Q: The target is the CRISPR system Cms protein Csm2: MEIKTYLNTGYFDESGNYKREIYIDWAKAIASKLKQDKMTSASIRRFYGRVRALSTMFRDEETFQRNKHELQKLIPLVYYSLQRDQANVPESFKDFLEVNVRLAEQSLKDFKAFVDHFQSVVAFFPKEDQKGRN

The starting antibody Fv is: VH: DVQLKQSGSSLVQPSQSLSVTCTVSGFSLTSDSVHWVRQSPGKGLEWLGVIFANGKTAYNAAFISRLSITKDNSKSQVFFKMNSLQARDTAIYYCAREALFEFDVQYMDYWGQGTSVTVSS VL: DIQVTQTPSSLSASLGGKVTITCKTSQDVFEFFAWYQHKPGKGPRLLIHYASNLAPGIPSRFSGSGSGRDYSFSISNLEPEDIATYYCLQNLLPLTFGGGTKLEIK

Computed backbone of the complex, before any changes:
Amino acid sequence: MEIKTYLNTGYFDESGNYKREIYIDWAKAIASKLKQDKMTSASIRRFYGRVRALSTMFRDEETFQRNKHELQKLIPLVYYSLQRDQANVPESFKDFLEVNVRLAEQSLKDFKAFVDHFQSVVAFFPKEDQKGRN
Amino acid sequence: DVQLKQSGSSLVQPSQSLSVTCTVSGFSLTSDSVHWVRQSPGKGLEWLGVIFANGKTAYNAAFISRLSITKDNSKSQVFFKMNSLQARDTAIYYCAREALFEFDVQYMDYWGQGTSVTVSS
Amino acid sequence: DIQVTQTPSSLSASLGGKVTITCKTSQDVFEFFAWYQHKPGKGPRLLIHYASNLAPGIPSRFSGSGSGRDYSFSISNLEPEDIATYYCLQNLLPLTFGGGTKLEIK
């Protein structure tokens, strides 16, 4: 599975429902790749926590369109984290965020699909020992 | 009780090398990064480079050809070496710890006392 | 490299007053931005991180704001201990300091 291209057809199936793959097949594959690339549990949960906080702010489409720059700021943050060793964030996570934010910024419905997809990725990501940052 | 203690002042002849040792306490070099910054007359503060917890380095492009930052984790020491010094390199050289703050962003919070370096003509 | 222009280069103000220092960057730095106080004989002291957040132990009379390419730093209720040189820092690698602002209190 190619991280840069797996979302080329978006989050929705032909019926307009969220694709099963964002919950299961793709979520497992992304989690496995991120673990292989040395992503830490602490880092992935910090980024997911930030996305969860945004979901409480985006009440409707108008609020989302006015405030979607807060979602877009995840991209400079991941580039910053990639440059600093304390975050332990691999290139594959940057690629994951780039493709997902590109879709998620289009509409509140796309953003909600991203939240669900990211939650599933985190659910399949193995927990580690108590060595993360505090 | 984070502390960074630097080796003392130097008078250096042109084209010679500068070596400064930064000995740290109150944190581990395997956890936090250490930066080097200088203050020169008329230019203020200038970032030189960093050694990360995992031992990787990044350097200011203007210095990369003559600068080396290394460390010994077991001795809690960071070593700064700069070759081919000239008069314009007369400055106070600082080491600084970088630690994680809010929003997964890191900032230099604790600094050494400074090492004054004079390059005589 | 990201250029940082800090203004003014020097300031004189009265005790109890307020001063403001500004920095402009050559490109958006996404609030990865800090302010430092530097006194002779000591290493710099972190005052503000992430553009607006006070560092631990820093009094609330220090403040920072800004986004994009435009950042500001203010000190209110000036005290004699505030005599120092102040630097901004854009915090994307490679790091870039502003030119500094020397504050005197008359």

A: All structures and binding outcomes discussed here are computed predictions, not measurements.

Q: The first round is L:Phe30Leu, with L: and H: marking the antibody's light and heavy chains, each numbered sequentially. What happens?

A: L:Phe30, in CDR-L1, rests against Pro76 in a target helix. Leucine is predicted to weaken binding greatly, so the starting design remains the baseline. The variant has no reliable placement, leaving the cause uncertain, though the lost ring may matter.

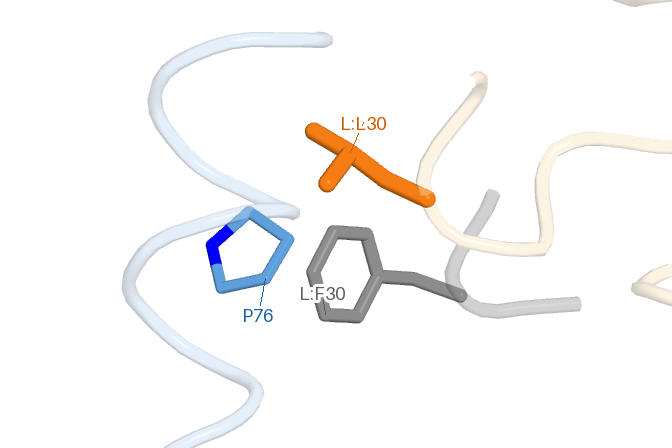
L:Phe30Leu beside target Pro76, with the old side chain gray, the new one orange and the target blue. Throughout, dashed lines are the polar contacts of just the one model drawn; a bond that most other predictions lack is treated as absent in the text.

Q: What about L:Asn53His?

A: L:Asn53, in CDR-L2, has no consistent contact with the target. The mutation is predicted to be harmless but no help, and is not kept. Histidine makes no lasting contact either. Elsewhere, H:Phe103 gains a backbone hydrogen bond to target Arg50 and H:Asp104 meets target Leu77, without evident benefit.

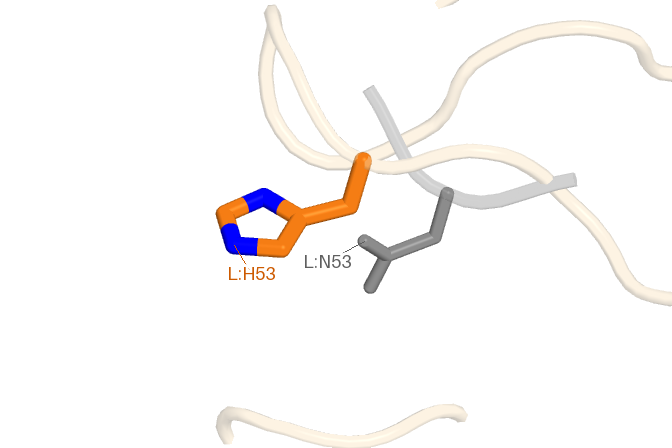
L:Asn53His, with no target residue near enough to draw.

Q: And L:Phe30His?

A: This again replaces the ring lying on target Pro76. It is predicted to strengthen binding and becomes the baseline. Histidine keeps the proline contact, which suggests that a flat ring suits this spot. The contacts don't explain its advantage over phenylalanine.

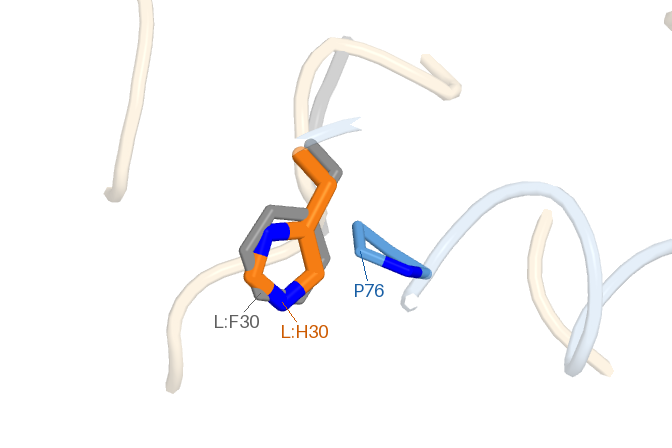
L:Phe30His beside target Pro76.

Q: How does H:Gln106Lys fare?

A: H:Gln106, in CDR-H3, hydrogen-bonds through its backbone to target Tyr80. Predicted binding is about the same, so glutamine stays. Lysine keeps that bond, adds another to the backbone of target Arg84 and forms a salt bridge with target Asp85. However, H:Glu98 stops packing against that arginine, which may offset the gains.

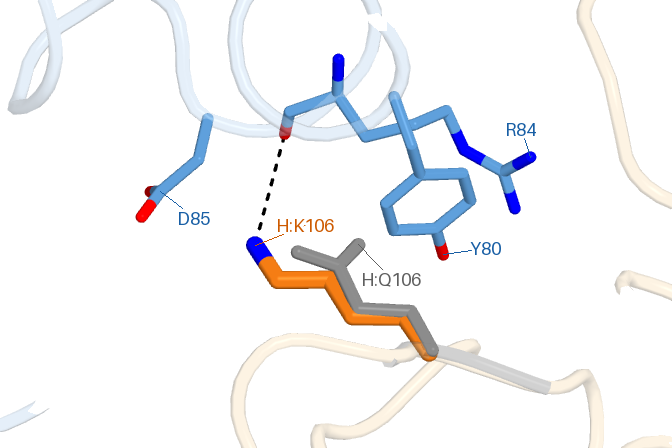
H:Gln106Lys with target Tyr80, Arg84 and Asp85.

Q: What does L:Leu93Tyr do?

A: L:Leu93, in CDR-L3, lies against target Gln83 and Arg84, with a backbone hydrogen bond to the glutamine. Tyrosine is predicted to destabilize the complex severely and is dropped. No dependable binding arrangement emerges; perhaps the larger ring cannot fit where leucine does.

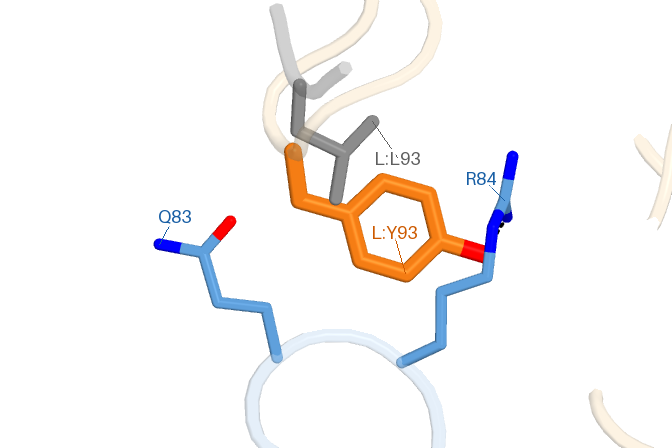
L:Leu93Tyr with target Gln83 and Arg84.

Q: The next round is H:Val105Thr + L:Leu92Phe. What is the result?

A: H:Val105, in CDR-H3, sits against target Tyr80, while L:Leu92, in CDR-L3, only grazes target Tyr80 and Gln83. The pair is predicted to improve binding, and both enter the baseline.

The phenylalanine now packs against target Tyr80, the threonine hardly reaches it, and L:Asn91 gains a hydrogen bond to it. Contact between aromatic rings is a plausible reason, but neither mutation appears alone, so neither can take the credit.

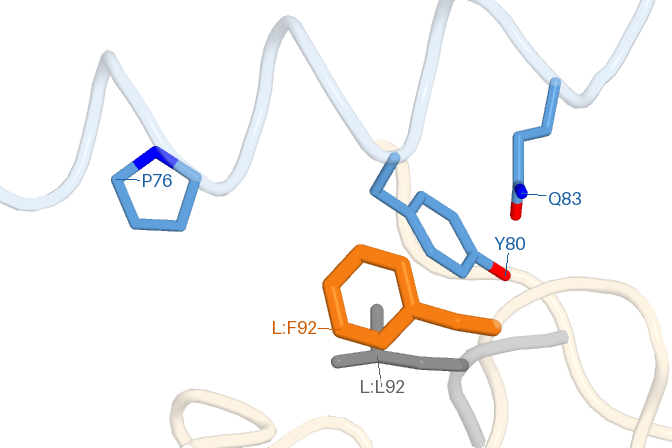
L:Leu92Phe with target Pro76, Tyr80 and Gln83.

Q: What follows from H:Thr105Ile?

A: H:Thr105 only brushes target Tyr80. Isoleucine is predicted to leave binding essentially unchanged, so threonine stays. The larger, nonpolar side chain restores packing on the tyrosine, but L:Asn91 loses its hydrogen bond to it. The two effects may cancel.

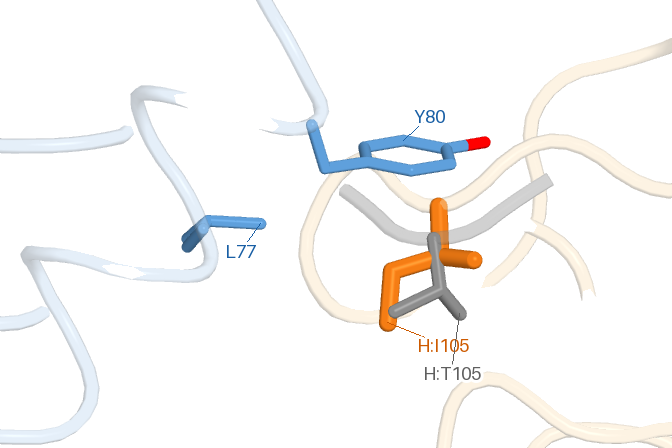
H:Thr105Ile with target Leu77 and Tyr80.

Q: And L:His30Ile?

A: L:His30 lies on target Pro76. The swap is predicted to be very harmful, and histidine is retained. Isoleucine touches both target Lys73 and Pro76, so contact alone is not enough. Together with the leucine result, this suggests that the proline favors an aromatic face over a branched aliphatic group.

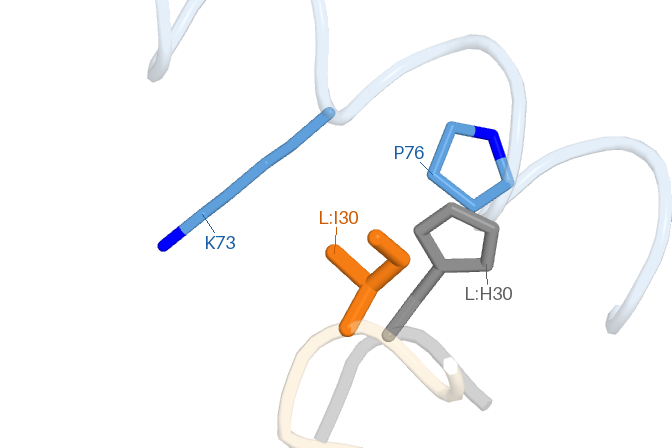
L:His30Ile with target Lys73 and Pro76.

Q: What about H:Ser31Thr + H:Asn54Asp?

A: H:Ser31, in CDR-H1, makes a backbone hydrogen bond to target Gln86. H:Asn54, in CDR-H2, touches and hydrogen-bonds to target Asp85. The pair is predicted to be neutral and is not carried forward. Threonine has no stable contact, and the new aspartate lies against target Ala87 instead, possibly repelled by target Asp85. Why the lost bonds cost so little is unclear.

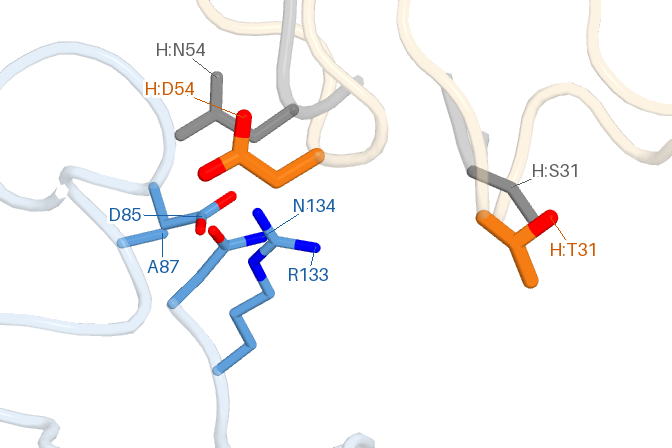
H:Ser31Thr + H:Asn54Asp with target Asp85, Ala87, Arg133 and Asn134.

Q: How does H:Phe103Trp turn out?

A: H:Phe103, in CDR-H3, leans on target Arg50. Tryptophan is predicted to neither improve nor impair binding, so the baseline holds. It meets the same arginine, and its larger ring apparently adds nothing useful.

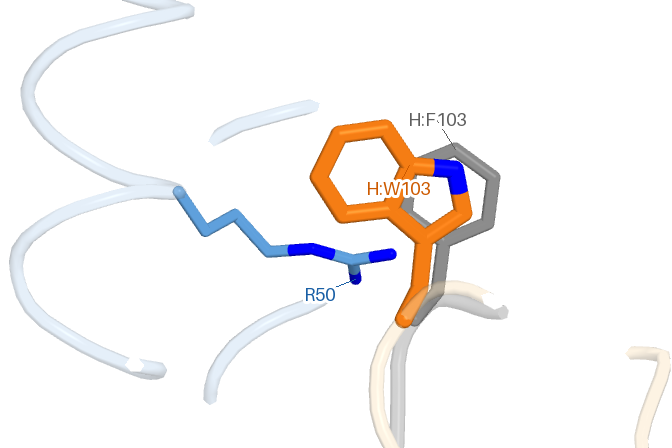
H:Phe103Trp beside target Arg50.

Q: What happens with H:Asn54Leu?

A: H:Asn54 still touches and hydrogen-bonds to target Asp85. Leucine is predicted to be harmless, with no gain, and is set aside. It packs against the same aspartate and bonds to it through the backbone, while H:Asp104 picks up target Leu77. These contacts may compensate for the lost amide.

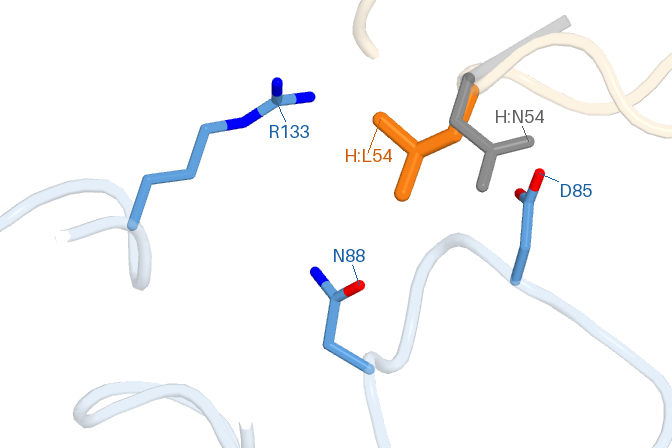
H:Asn54Leu with target Asp85, Asn88 and Arg133.

Q: And H:Phe52Leu?

A: H:Phe52, in CDR-H2, lies across target Arg84 and Asp85. This mutation is predicted to impair binding sharply, so phenylalanine stays. The variant cannot be placed on the target with confidence. Leucine probably lacks the broad, flat surface that suits packing against an arginine.

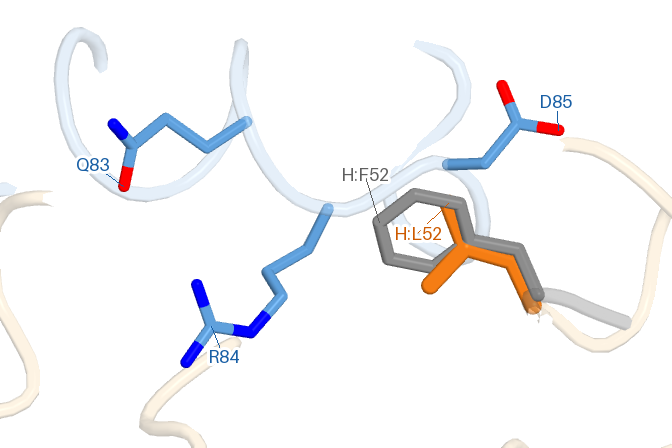
H:Phe52Leu laid onto the earlier design's pose, with target Gln83, Arg84 and Asp85.

Q: What does the round with L:Asn91Asp show?

A: L:Asn91, in CDR-L3, hydrogen-bonds to target Tyr80 and Arg84, and its backbone also bonds to the arginine. Aspartate is predicted to stabilize the complex and joins the baseline. It keeps the tyrosine and backbone bonds, packs against the tyrosine and forms a salt bridge with the arginine. The likely benefit is a complementary charge with almost no change in shape.

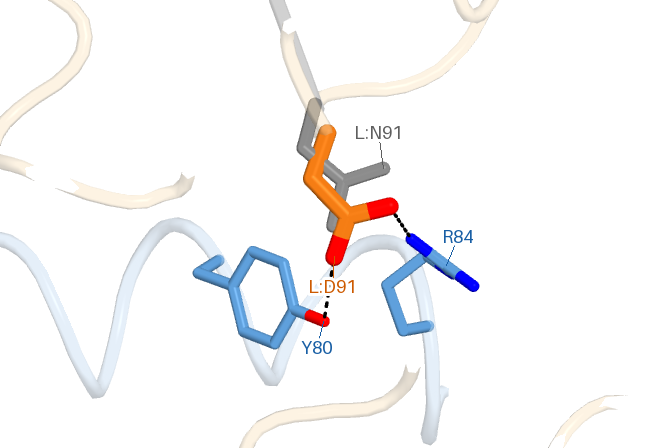
L:Asn91Asp with target Tyr80 and Arg84.

Q: How about H:Asn54Ser?

A: In the current baseline, H:Asn54 merely skims target Ala87. Serine is predicted to be helpful and is kept. It hydrogen-bonds to target Asp85. Nearby, H:Ser33 gains a hydrogen bond to target Gln86, H:Phe52 settles against target Asp85, and H:Glu98 against target Arg84. Being smaller than asparagine, aspartate or leucine, serine may let the surrounding loops sit closer.

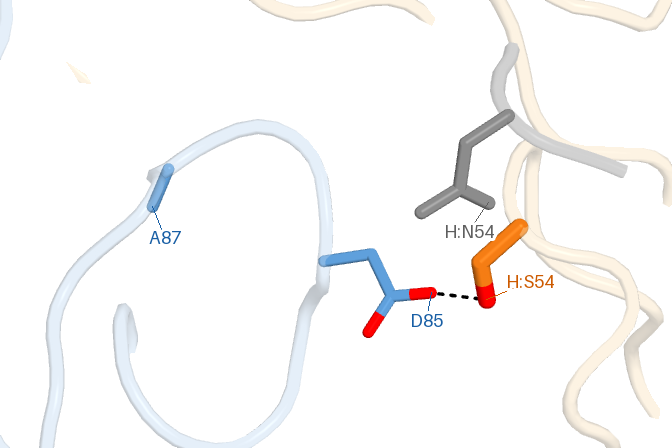
H:Asn54Ser with target Asp85 and Ala87.

Q: What comes of H:Gln106Tyr?

A: H:Gln106 has its backbone bond to target Tyr80 and now also rests on target Arg84. Tyrosine is predicted to strengthen binding, giving a new baseline. The backbone bond persists, the new residue packs against target Tyr80, Arg84 and Gln86, and H:Thr105 closes onto target Tyr80. The ring probably fills this space better than a slender glutamine or lysine.

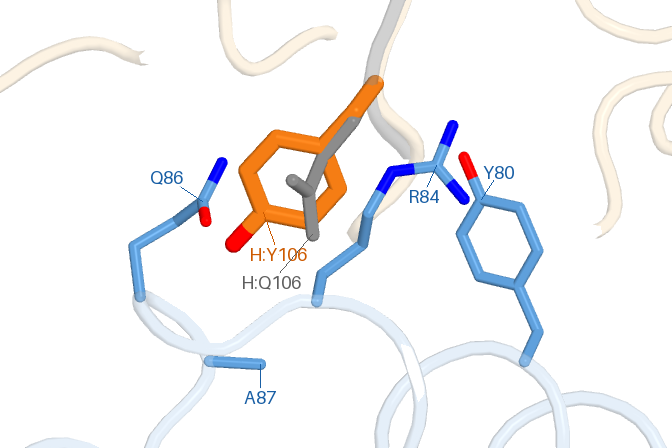
H:Gln106Tyr with target Tyr80, Arg84, Gln86 and Ala87.

Q: And H:Tyr106Asp?

A: H:Tyr106 spans target Tyr80, Arg84 and Gln86. Aspartate is predicted to weaken binding, so tyrosine stays. The backbone bond survives, but packing shrinks to the arginine alone, with no salt bridge, and H:Glu98 loses its hydrogen bond to target Gln86. Coverage seems to matter more here than charge.

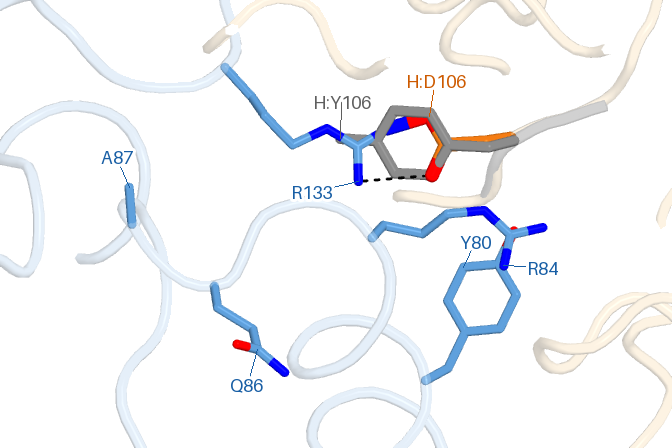
H:Tyr106Asp with target Tyr80, Arg84, Gln86, Ala87 and Arg133.

Q: Which design is best overall?

A: The one carrying H:Asn54Ser + H:Val105Thr + H:Gln106Tyr + L:Phe30His + L:Asn91Asp + L:Leu92Phe. Together these are predicted to improve binding greatly over the start, and the interface is modelled with confidence.

Its sequence is: VH: DVQLKQSGSSLVQPSQSLSVTCTVSGFSLTSDSVHWVRQSPGKGLEWLGVIFASGKTAYNAAFISRLSITKDNSKSQVFFKMNSLQARDTAIYYCAREALFEFDTYYMDYWGQGTSVTVSS VL: DIQVTQTPSSLSASLGGKVTITCKTSQDVHEFFAWYQHKPGKGPRLLIHYASNLAPGIPSRFSGSGSGRDYSFSISNLEPEDIATYYCLQDFLPLTFGGGTKLEIK

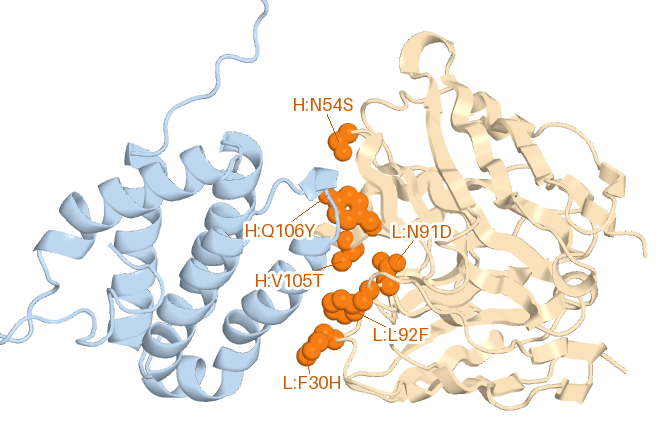
The whole final complex, with the target pale blue, the antibody pale orange and the side chains that differ from the start as orange spheres.

Q: What does this target want from a binder?

A: The predictions favor an interface centered on target Tyr80 and Arg84. The tyrosine is surrounded by the aromatic residues L:Phe32, L:Phe92 and H:Tyr106, along with H:Thr105, and hydrogen-bonds to L:Asp91. The arginine pairs with the acidic L:Asp91 and H:Glu98, while H:Phe52, H:Tyr106 and L:Leu93 pack against it.

Around that core, they favor a flat ring on target Pro76, with L:His30 the best tried, and a small polar residue, H:Ser54, beside target Asp85. The modelled complex also pairs L:Glu31 with target Lys73, and H:Asp104 with target Arg46 and Arg50, though no round varies those acids.

They argue against branched aliphatic replacements for L:His30 or H:Phe52, a bulky tyrosine in place of L:Leu93, and a short acid in place of H:Tyr106. Added contacts alone do not assure better predicted binding, especially when a neighboring residue loses one in exchange.